# Sequence changes in an antibody Fv modelled against bacterial glyceraldehyde-3-phosphate dehydrogenase

The target was a segment of bacterial glyceraldehyde-3-phosphate dehydrogenase, a glycolytic enzyme. The site comprised a short helical stretch, the loop following it and neighbouring strands, with both charged and hydrophobic side chains.

Target sequence: MVKVGINGFGRIGRNVLRAALGNQDIQIVAINDLTDSKTLAHLLKYDSLLGKLDADVTAGEGQLVVDGKPITVFSERDPANIPWRQSEVDIVIEATGFFTDRDKSGSTHP

Starting antibody Fv: VH: EVKLEESGGGLVQPGGSMKLSCVASGFTISDAYMNWVRQSPEKGLDWVAEISPKTLGGVTHYAESVKGRFTISRDDSKNSVYLQMNNLRPEDTGIYYCTPYIGGITYWGQGTLVTVSA VL: DVVMTQTPLSLPVSLGDQASISCRSSQSLLNPGGENYLHWFLQKPGQSPKLLIYKASNRASGVPERFSGSGSGTDFTLKISRVEAEDLGVYFCSQYYKYPLTFGGGTKLEIK

Here is the predicted structure of the unmutated complex.
């Protein structure tokens, strides 16, 4: 079981979680977004393009609960400060729109 | 058998610099959070720094008492972790342990003694 | 910072006694998944620390069944059902939930 964190819970991040729900090899255990958990739960449940999610979604203090499985919600502006260890995340999916093209050596340097 | 071998400690004067090394064997550090923890009579066990796995961005965290002076780094190809210590102070004196963290499991080496004294 | 408070500081016992060590944190160590990021270590004389219990209640590999951990949130206990000579040393709790990572001050288990 690979424990996955998602940085950015906009439409891309929510689609990653939706796609992961049927996969027995991965578990989404944490997300990072500056939006509050109640709003994130609502946005996850209802998507204007993909429709209502077929899963129980509730919000808690610093978490979402999807089909009884808790997902920690971090709210860090700086990706370096996201405490992924607290959820024992194995790999992070970057879903904030800061993806770098492989051909663009030097990444997003200002 | 899991082993961690810390090295590079010794006697240094205040304001000096020192680089510690830690070599792991019996497991691969690539999936581990790697930590330095020190032990002294004044503070007991005292966390110093952590570096995350590369799949999590290789992000570093430091105790406030060492921020700006210490740098943790990793070289997964050599199964090794380092601690560069600059502007050393007497309160940095202690035995420094390299401690990997994987899924709640930790391991500890024998430590390397750092003495900062005038 | 999360302050970790261990009691007692010294615990004299006779061999075969039950021993109980308390660790309290200034903040909850319980994550949304129901796991407590509280760990116990033993440092025997002349040795480095060694993991005993991880995530409050799970024994590390090779740790005898006479060791058990319990508690949740802010209040944790390590119990040794029958103390043996090899159990003597200093016991530490630690939290790996929030930065900075912090440790208790230690409890020395010693023979009366």
């Amino acid at each position: 079981m690979v424990k996955v964190g998602i940085n950015g819970f906009g439409r891309i991040g929510r689609n990653v979680l939706r796609a992961a729900l049927g996969n027995q090899d991965i578990q989404i255990v944490a997300i990072n977004d500056l939006t509050d958990s109640k709003t994130l739960a609502h946005l996850l449940k209802y998507d204007s393009l993909l429709g209502k999610l077929d899963a129980d979604v509730t919000a808690g203090e610093g978490q979402l609960v999807v089909d009884g499985k808790p997902i920690t919600v971090f709210s860090e502006r700086d990706p370096a400060n996201i405490p992924w260890r607290q959820s024992e995340v194995d790999i992070v999916i970057e879903a904030t729109g800061f993806f770098t093209d492989r051909d663009k050596s030097g990444s997003t340097h200002p | 058998e899991v082993k961690l071998e810390e090295s590079g400690g010794g006697l240094v004067q205040p304001g000096g610099s020192m680089k510690l090394s830690c070599v792991a064997s019996g497991f691969t550090i690539s999936d581990a959070y790697m930590n330095w923890v020190r032990q002294s009579p004044e503070k007991g066990l005292d966390w110093v720094a952590e570096i995350s796995p590369k799949t999590l961005g290789g992000v570093t965290h430091y105790a406030e008492s060492v921020k700006g002076r210490f740098t943790i780094s990793r070289d997964d190809s050599k199964n090794s972790v380092y601690l560069q210590m600059n502007n050393l102070r007497p309160e940095d004196t202690g035995i420094y342990y390299c401690t990997p963290y994987i899924g709640g499991i930790t391991y500890w080496g024998q430590g390397t003694l750092v003495t900062v004294s005038a | 910072d999360v302050v970790m408070t261990q009691t007692p500081l010294s615990l004299p016992v006779s061999l075969g006694d039950q021993a109980s060590i308390s660790c309290r944190s200034s903040q909850s160590l319980l994550n949304p998944g129901g796991e407590n990021y509280l760990h116990w270590f033993l440092q025997k004389p002349g040795q480095s620390p060694k993991l005993l219990i991880y995530k409050a209640s799970n024994r590390a590999s090779g740790v005898p069944e006479r060791f058990s951990g319990s508690g949740s949130g802010t209040d944790f206990t390590l119990k040794i059902s029958r103390v043996e000579a090899e159990d003597l040393g200093v016991y530490f709790c630690s939290q790996y939930y929030k930065y900075p990572l912090t440790f208790g001050g230690g409890t020395k288990l010693e023979i009366k």

Every structure here, and every gain, loss or lack of effect, was computed rather than measured. Numbering runs sequentially along each chain and follows no antibody scheme. Antibody residues are labelled heavy or light, and unlabelled residues belong to the target. Each trial was compared with the parent sequence, the best design up to that point.

## 1. Light Y96F/Y99F

Light Y96F/Y99F was expected to hurt. In the parent sequence, these CDR-L3 residues flanked Arg85: light Tyr96 hydrogen-bonded to it through its own backbone, and light Tyr99 packed against it. The variant could not be placed reliably on the target. Phenylalanine retains both backbone and ring, so the earlier contacts did not explain the loss.

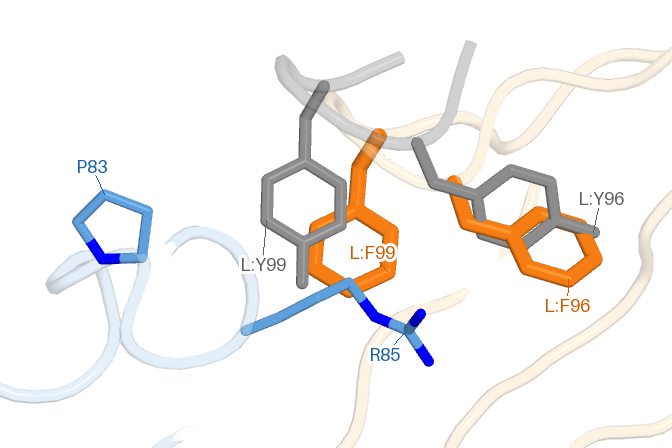
Light Y96F/Y99F beside Pro83 and Arg85, with old side chains in gray, new ones in orange and target residues in blue. Throughout, dashed lines are the polar contacts of just the one model drawn; only those that persist from model to model count as bonds in the text.

## 2. Heavy L56F with light Y97F

Heavy L56F with light Y97F was expected to hurt greatly. Heavy Leu56, in CDR-H2, had rested on Val89, Ile91 and Val92, while light Tyr97 had packed on Gln86 and bonded to it through its backbone. No dependable pose emerged. A rigid phenyl ring may have been too bulky for the hydrophobic patch around Val89, although the changes were not separated.

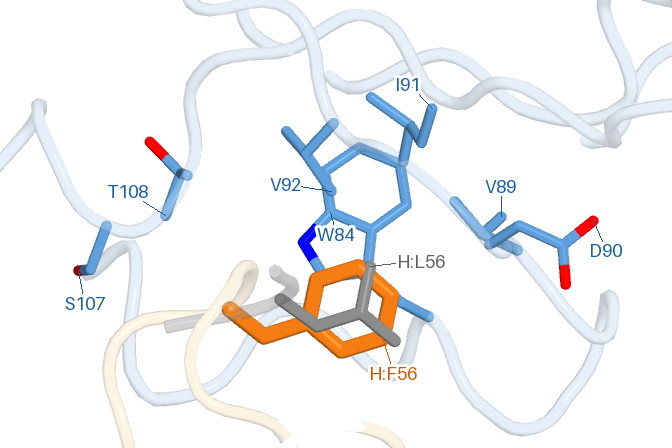
Heavy L56F near Trp84, Val89, Asp90, Ile91 and Val92.

## 3. Heavy L56V

The single change heavy L56V was expected to help. Heavy Val56 kept the contacts with Val89 and Val92, gave up Ile91 and reached Trp84 and Asp90. Heavy Thr55 gained a backbone-to-backbone hydrogen bond with Val92, and the hydrogen bond from heavy Tyr33 moved from the backbone of Arg85 to that of Val89. The shorter side chain probably let CDR-H2 settle closer to the target strand. This variant became the parent sequence.

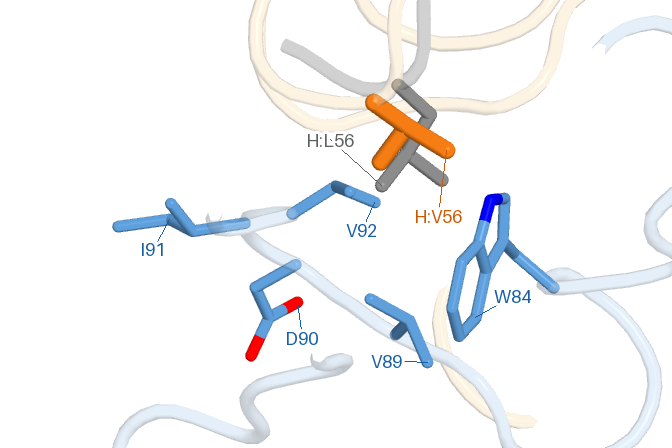
Heavy L56V among Trp84, Val89, Asp90, Ile91 and Val92.

## 4. Heavy Y33L/T55I with light K55G

Combining heavy Y33L/T55I with light K55G was expected to hurt severely. Heavy Tyr33 had packed on Arg85 and bonded to the Val89 backbone, heavy Thr55 had bonded to the Asp90 backbone, and light Lys55 had formed a salt bridge with Glu88. None of the replacements has a polar side chain, which may explain why the model found no convincing arrangement.

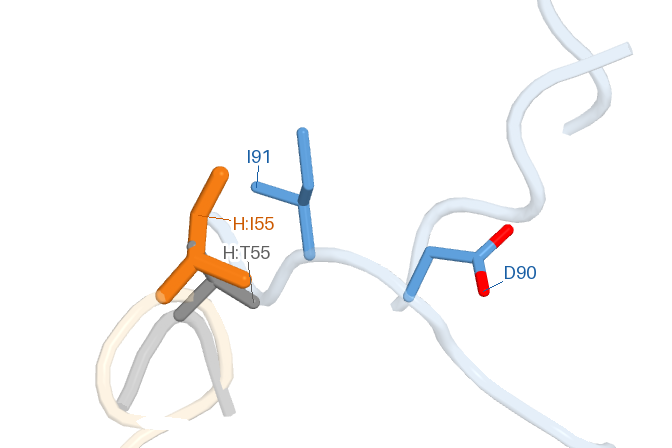
Heavy T55I, laid onto the pose of the parent sequence, beside Asp90 and Ile91.

## 5. Heavy Y33D/V56L/T106I

A large setback followed heavy Y33D/V56L/T106I, which was expected to hurt. The changes removed the heavy Tyr33 ring from Arg85, restored the longer leucine beside Val89 and Val92, and replaced heavy Thr106, which had no consistent target contact. The pose was uncertain. Reversing the change from trial 3 plausibly contributed, but the other changes could not be judged individually.

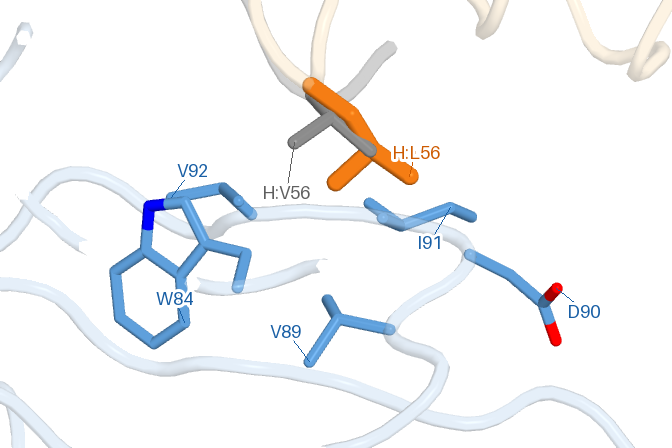
Heavy V56L against Trp84, Val89, Asp90, Ile91 and Val92.

## 6. Heavy Y33L/G103S with light Y97F

Heavy Y33L/G103S together with light Y97F was expected to hurt substantially. Heavy Gly103 had only grazed Glu88, and phenylalanine preserved the light-chain ring that had lain on Gln86. Heavy Leu33, however, could offer no polar group to Arg85 or the Val89 backbone. That made it a reasonable suspect, though no trustworthy complex was obtained to support the inference.

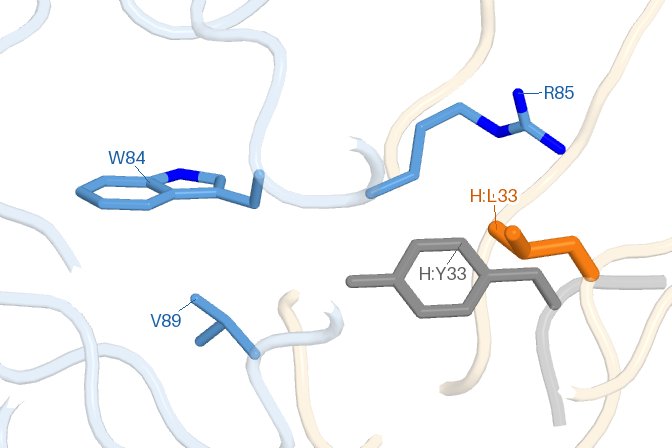
Heavy Y33L near Trp84, Arg85 and Val89.

## 7. Heavy T55I with light N31W

Pairing heavy T55I with light N31W was expected to hurt by a wide margin. Heavy Thr55 and light Asn31 had hydrogen-bonded to the backbones of Asp90 and Gln86, respectively. With larger hydrophobic residues in their place, the Fv had no well-defined position. Small polar side chains may fit better against these exposed peptide groups.

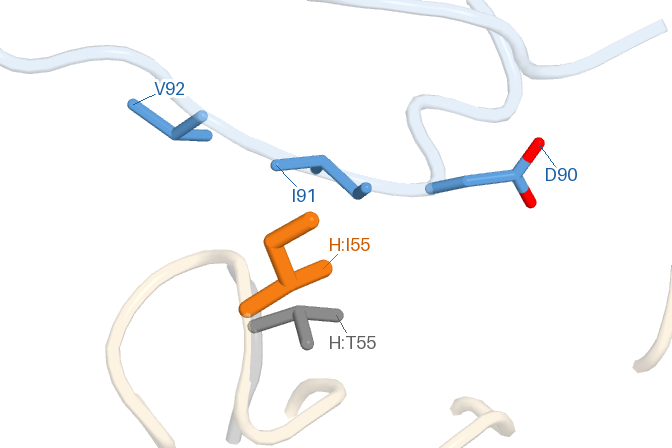
Heavy T55I beside Asp90, Ile91 and Val92, with the variant superimposed on the pose of the parent sequence.

## 8. Heavy T55P with light Y37W

Heavy T55P with light Y37W was expected to hurt. Heavy Pro55 retained the packing on Ile91 and the backbone pairing with Val92 but lost the hydrogen bond to Asp90. In CDR-L1, light Trp37 added Arg85 to the tyrosine's contacts with Gln86 and Glu88 while losing the bond to the Gln86 backbone. The extra packing apparently did not compensate, and the result again suggested a role for the heavy Thr55 hydroxyl.

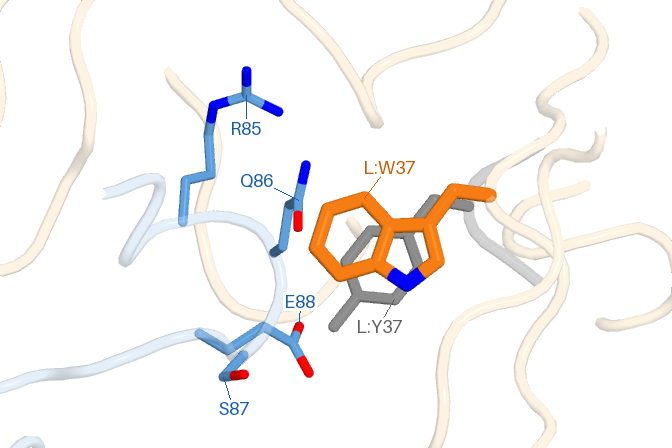
Light Y37W alongside Arg85, Gln86, Ser87 and Glu88.

## 9. Heavy Y101W/G103L with light L101I

Heavy Y101W/G103L plus light L101I was expected to hurt markedly. Heavy Tyr101, in CDR-H3, had packed on Arg85 and hydrogen-bonded to Glu88. Heavy Gly103 and light Leu101 had made only glancing contact with Glu88 and Arg85, respectively. The variant yielded no credible pose, perhaps because added bulk crowded CDR-H3 while the tyrosine hydroxyl was lost.

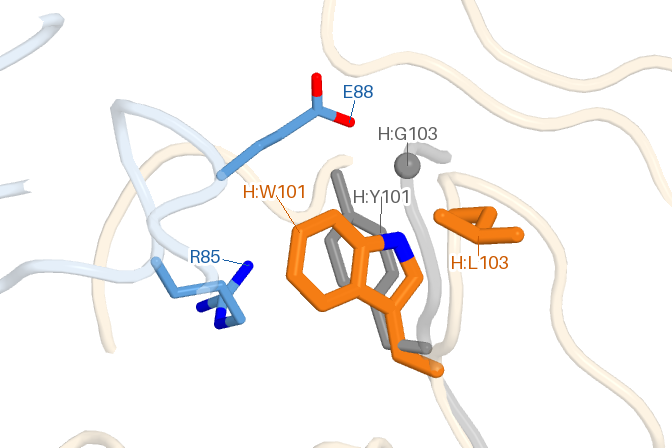
Heavy Y101W/G103L near Arg85 and Glu88.

## 10. Heavy G104S with light Y99K

Heavy G104S accompanied by light Y99K was expected to hurt heavily. The backbone of heavy Gly104 had bonded to Glu88, and light Tyr99 had both packed on and bonded to Arg85. Placement became unreliable. Lysine might have repelled Arg85, or serine might have disturbed a loop conformation that required glycine.

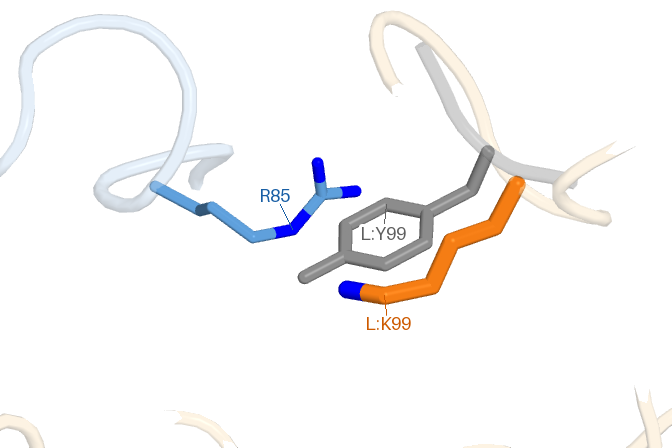
Light Y99K next to Arg85.

## 11. Heavy G103S with light K98Y

Heavy G103S with light K98Y was expected to make little difference. Heavy Ser103 brushed Lys3 as well as Glu88, while light Tyr98 kept the lysine's faint contact with Gln86 but not with Arg85. Heavy Glu50 gained packing on Arg85. Both changed positions seemed peripheral, making the serine an unlikely main cause of the loss in trial 6. The parent sequence was retained.

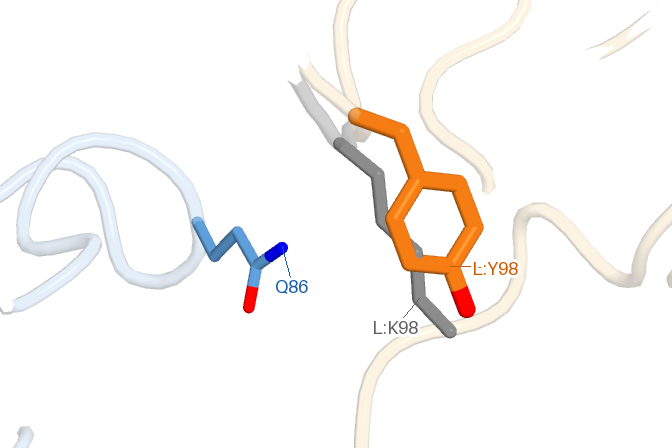
Light K98Y near Gln86.

## 12. Heavy Y101W with light L101I

Heavy Y101W and light L101I were together expected to hurt. Heavy Trp101 lost the tyrosine's hydrogen bond to Glu88 and only skimmed Arg85, although heavy Glu50 gained packing there. Light Ile101 remained as marginal as the leucine, so the tryptophan was the likelier cause. The milder loss than in trial 9 suggested that heavy G103L had carried an additional cost.

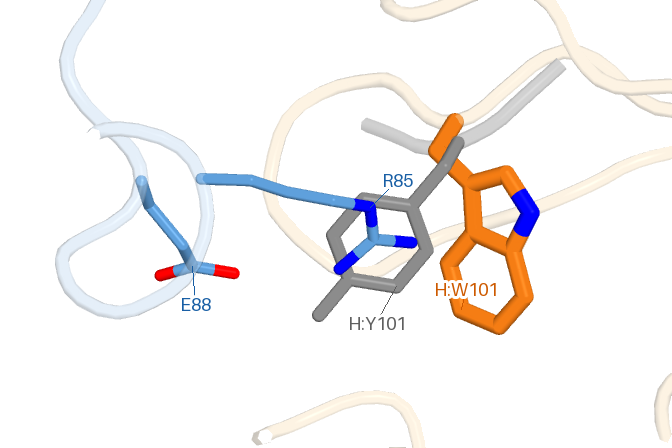
Heavy Y101W beside Arg85 and Glu88.

## 13. Heavy P53K with light Y37L

The combination of heavy P53K and light Y37L was expected to help. Heavy Pro53 had lacked a stable contact, whereas the lysine formed a salt bridge with Asp90. Light Leu37 kept the packing on Glu88 but lost the tyrosine's contacts with Gln86, and light Tyr97 also lost its backbone bond to Gln86. Meanwhile, heavy Tyr101 gained packing on Glu88 and light Glu35 paired with Lys3. The new charge pairs may have outweighed the lost hydrogen bonds. Both changes were carried forward.

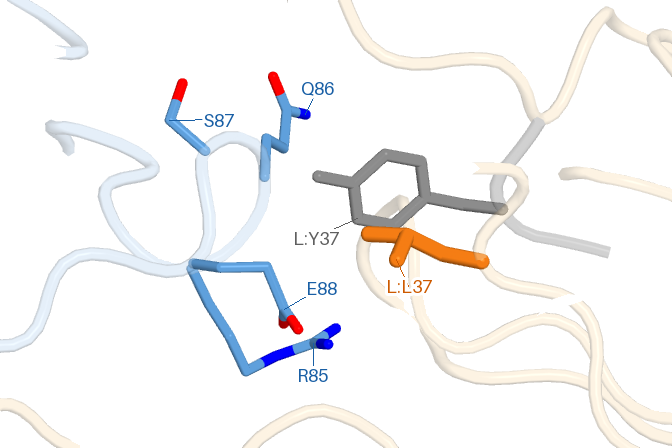
Light Y37L beside Arg85, Gln86, Ser87 and Glu88.

## 14. Heavy Y33D with light Y99L

Heavy Y33D with light Y99L was expected to help. Heavy Asp33 exchanged the tyrosine's packing on Arg85 and bond to Val89 for a salt bridge with Arg85. Light Leu99 gave up a hydrogen bond to that arginine and only grazed it. Elsewhere, heavy His61 bonded to the Ala80 backbone, light Leu37 packed on Gln86 and light Lys55 on Glu88, while heavy Val56 lost Asp90.

Replacing both rings may have allowed a closer fit around Arg85. Since heavy Y33D had also appeared in trial 5, its effect evidently depended on context or had been masked there. Both changes entered the parent sequence.

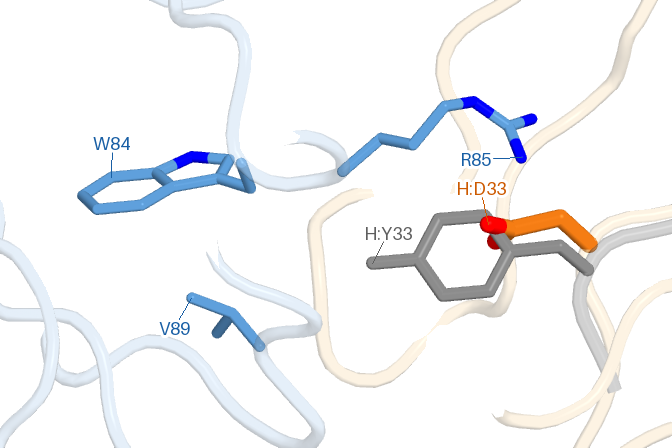
Heavy Y33D near Trp84, Arg85 and Val89.

## 15. Light L37V/Y97F

Light L37V/Y97F was expected neither to help nor to hurt appreciably. Light Val37 lost the leucine's packing on Gln86 and Glu88, while light Phe97 stayed on Gln86. Heavy Tyr101 lost its hold on Glu88 and heavy Val56 left Val89, but CDR-L3 gained contacts with Arg85 and Gln86. These shifts appeared to cancel, and the changes were not kept. The light Tyr97 hydroxyl seemed dispensable here, which pointed towards the accompanying changes in trials 2 and 6.

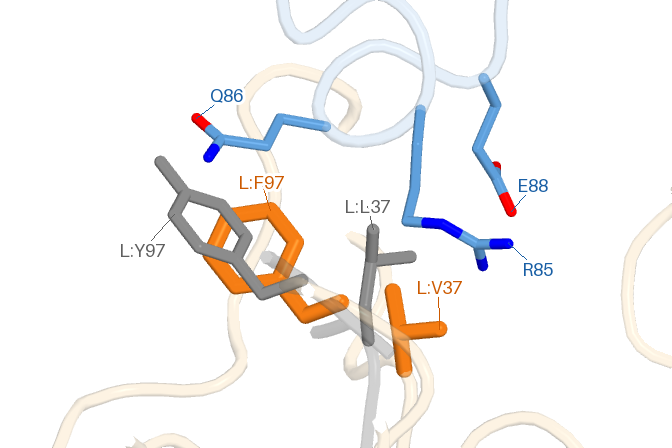
Light L37V/Y97F around Arg85, Gln86 and Glu88.

## 16. Heavy V59I with light P32I/Y96R

Taken together, heavy V59I and light P32I/Y96R were expected to help. Heavy Ile59 remained on Ala80. Light Pro32 had packed only on Pro70 in the parent sequence, whereas the isoleucine spread across Gln63, Pro70 and Thr72, and light Leu99 gained packing on Arg85.

Light Arg96, replacing a tyrosine that by then scarcely met Arg85, put a like charge beside it. The heavy Asp33 salt bridge also disappeared, as did the packing of heavy Lys53 on Asp90. Broader hydrophobic contact may have outweighed these costs, though no change was isolated. All were carried forward.

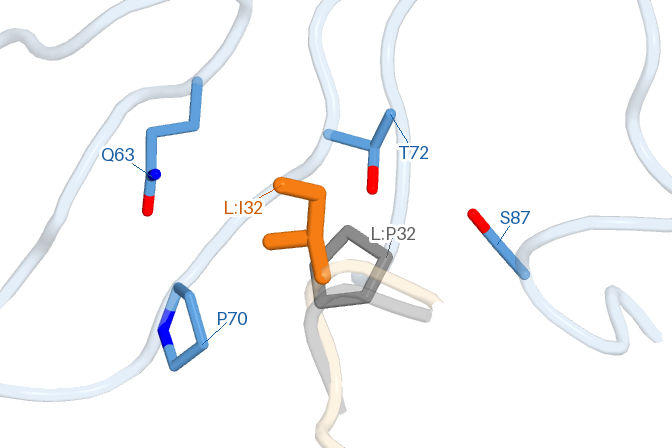
Light P32I against Gln63, Pro70, Thr72 and Ser87.

## 17. Light N31T/I32Y/L99D

Light N31T/I32Y/L99D was expected to hurt considerably. Light Thr31 lost the asparagine's hydrogen bond and packing at Gln86, and light Tyr32 kept only Gln63 of the isoleucine's partners. Light Asp99 traded packing on Arg85 for a salt bridge, and heavy Lys53 regained packing on Asp90, but heavy Tyr101 left Glu88 and light Leu37 left Gln86. The added charge pair apparently could not offset the loosening of CDR-L1 and CDR-H3.

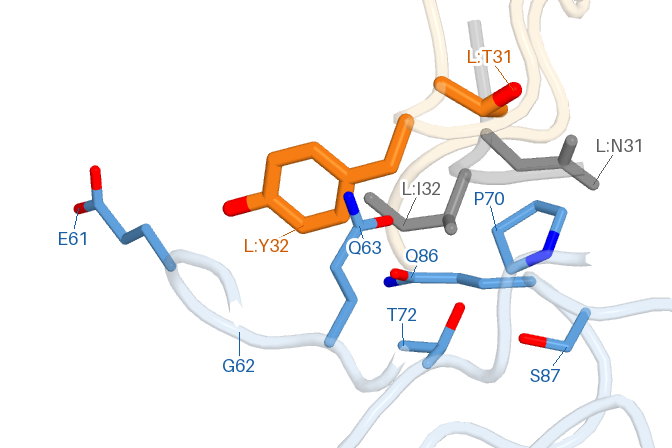
Light N31T/I32Y near Gln63, Pro70, Thr72, Gln86 and Ser87.

## 18. Heavy Y101N with light N31G/I32V

Heavy Y101N with light N31G/I32V was expected to hurt sharply. Heavy Asn101 kept none of the tyrosine's contacts with Glu88, and light Gly31 lost the bond to Gln86 and only brushed it. Light Val32 met Thr72 and Ser87 but left Gln63 and Pro70, while light Lys55 stopped packing on Glu88. Each replacement was smaller, and the side chains probably fell short of their former partners.

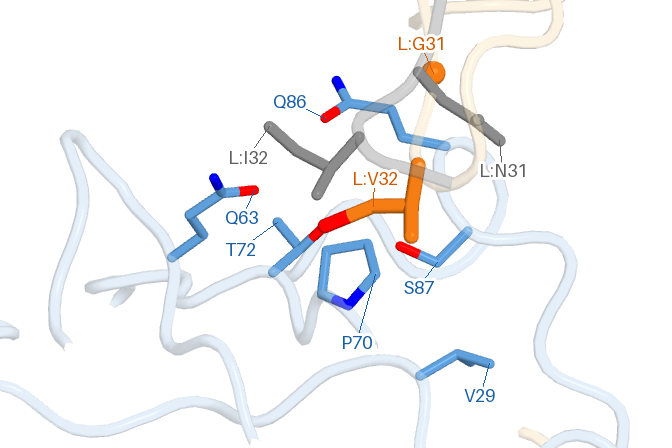
Light N31G/I32V near Gln63, Pro70, Thr72, Gln86 and Ser87.

## Final design and preferences of the site

The best design came from trial 16 and carried heavy Y33D/P53K/L56V/V59I and light P32I/Y37L/Y96R/Y99L. It was predicted to be far better than the starting Fv, with a confidently modelled interface.

Final antibody Fv: VH: EVKLEESGGGLVQPGGSMKLSCVASGFTISDADMNWVRQSPEKGLDWVAEISKKTVGGITHYAESVKGRFTISRDDSKNSVYLQMNNLRPEDTGIYYCTPYIGGITYWGQGTLVTVSA VL: DVVMTQTPLSLPVSLGDQASISCRSSQSLLNIGGENLLHWFLQKPGQSPKLLIYKASNRASGVPERFSGSGSGTDFTLKISRVEAEDLGVYFCSQRYKLPLTFGGGTKLEIK

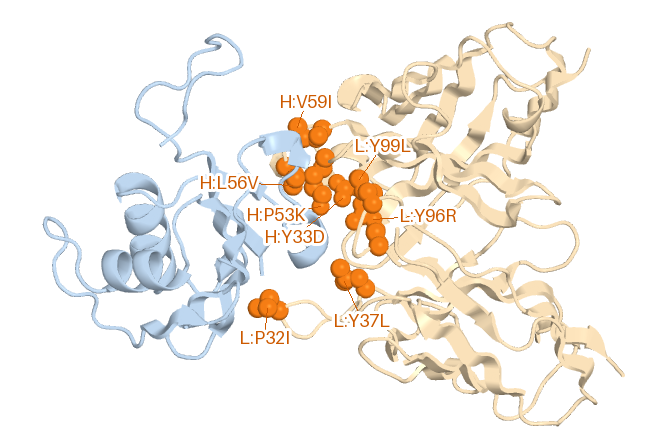
The final complex, with the target in pale blue, the Fv in pale orange and side chains that differ from the start as orange spheres.

The predictions favored compact aliphatic side chains on the target's hydrophobic surfaces: heavy Val56 on Trp84, Val89 and Val92, heavy Ile59 on Ala80, and light Ile32 across Gln63, Pro70 and Thr72. Only heavy Val56 was tested alone. Light Leu37, Tyr97 and Leu99 supplied packing along Arg85, Gln86 and Glu88.

The favored designs also met charges with opposite charges, pairing heavy Glu50 with Arg85, heavy Lys53 with Asp90, light Lys55 with Glu88 and light Glu35 with Lys3. They retained hydrogen bonds from heavy Thr55 and light Asn31 to the target backbone, and the long, hydroxyl-bearing heavy Tyr101 beside Glu88.

Always in combination with other changes, the predictions disfavored replacing those hydrogen-bonding residues, placing leucine at heavy 33, introducing bulky rings at heavy 56 or light 32 and 37, and putting a charge at light 99. An added salt bridge was not enough when packing and hydrogen bonds were lost around it.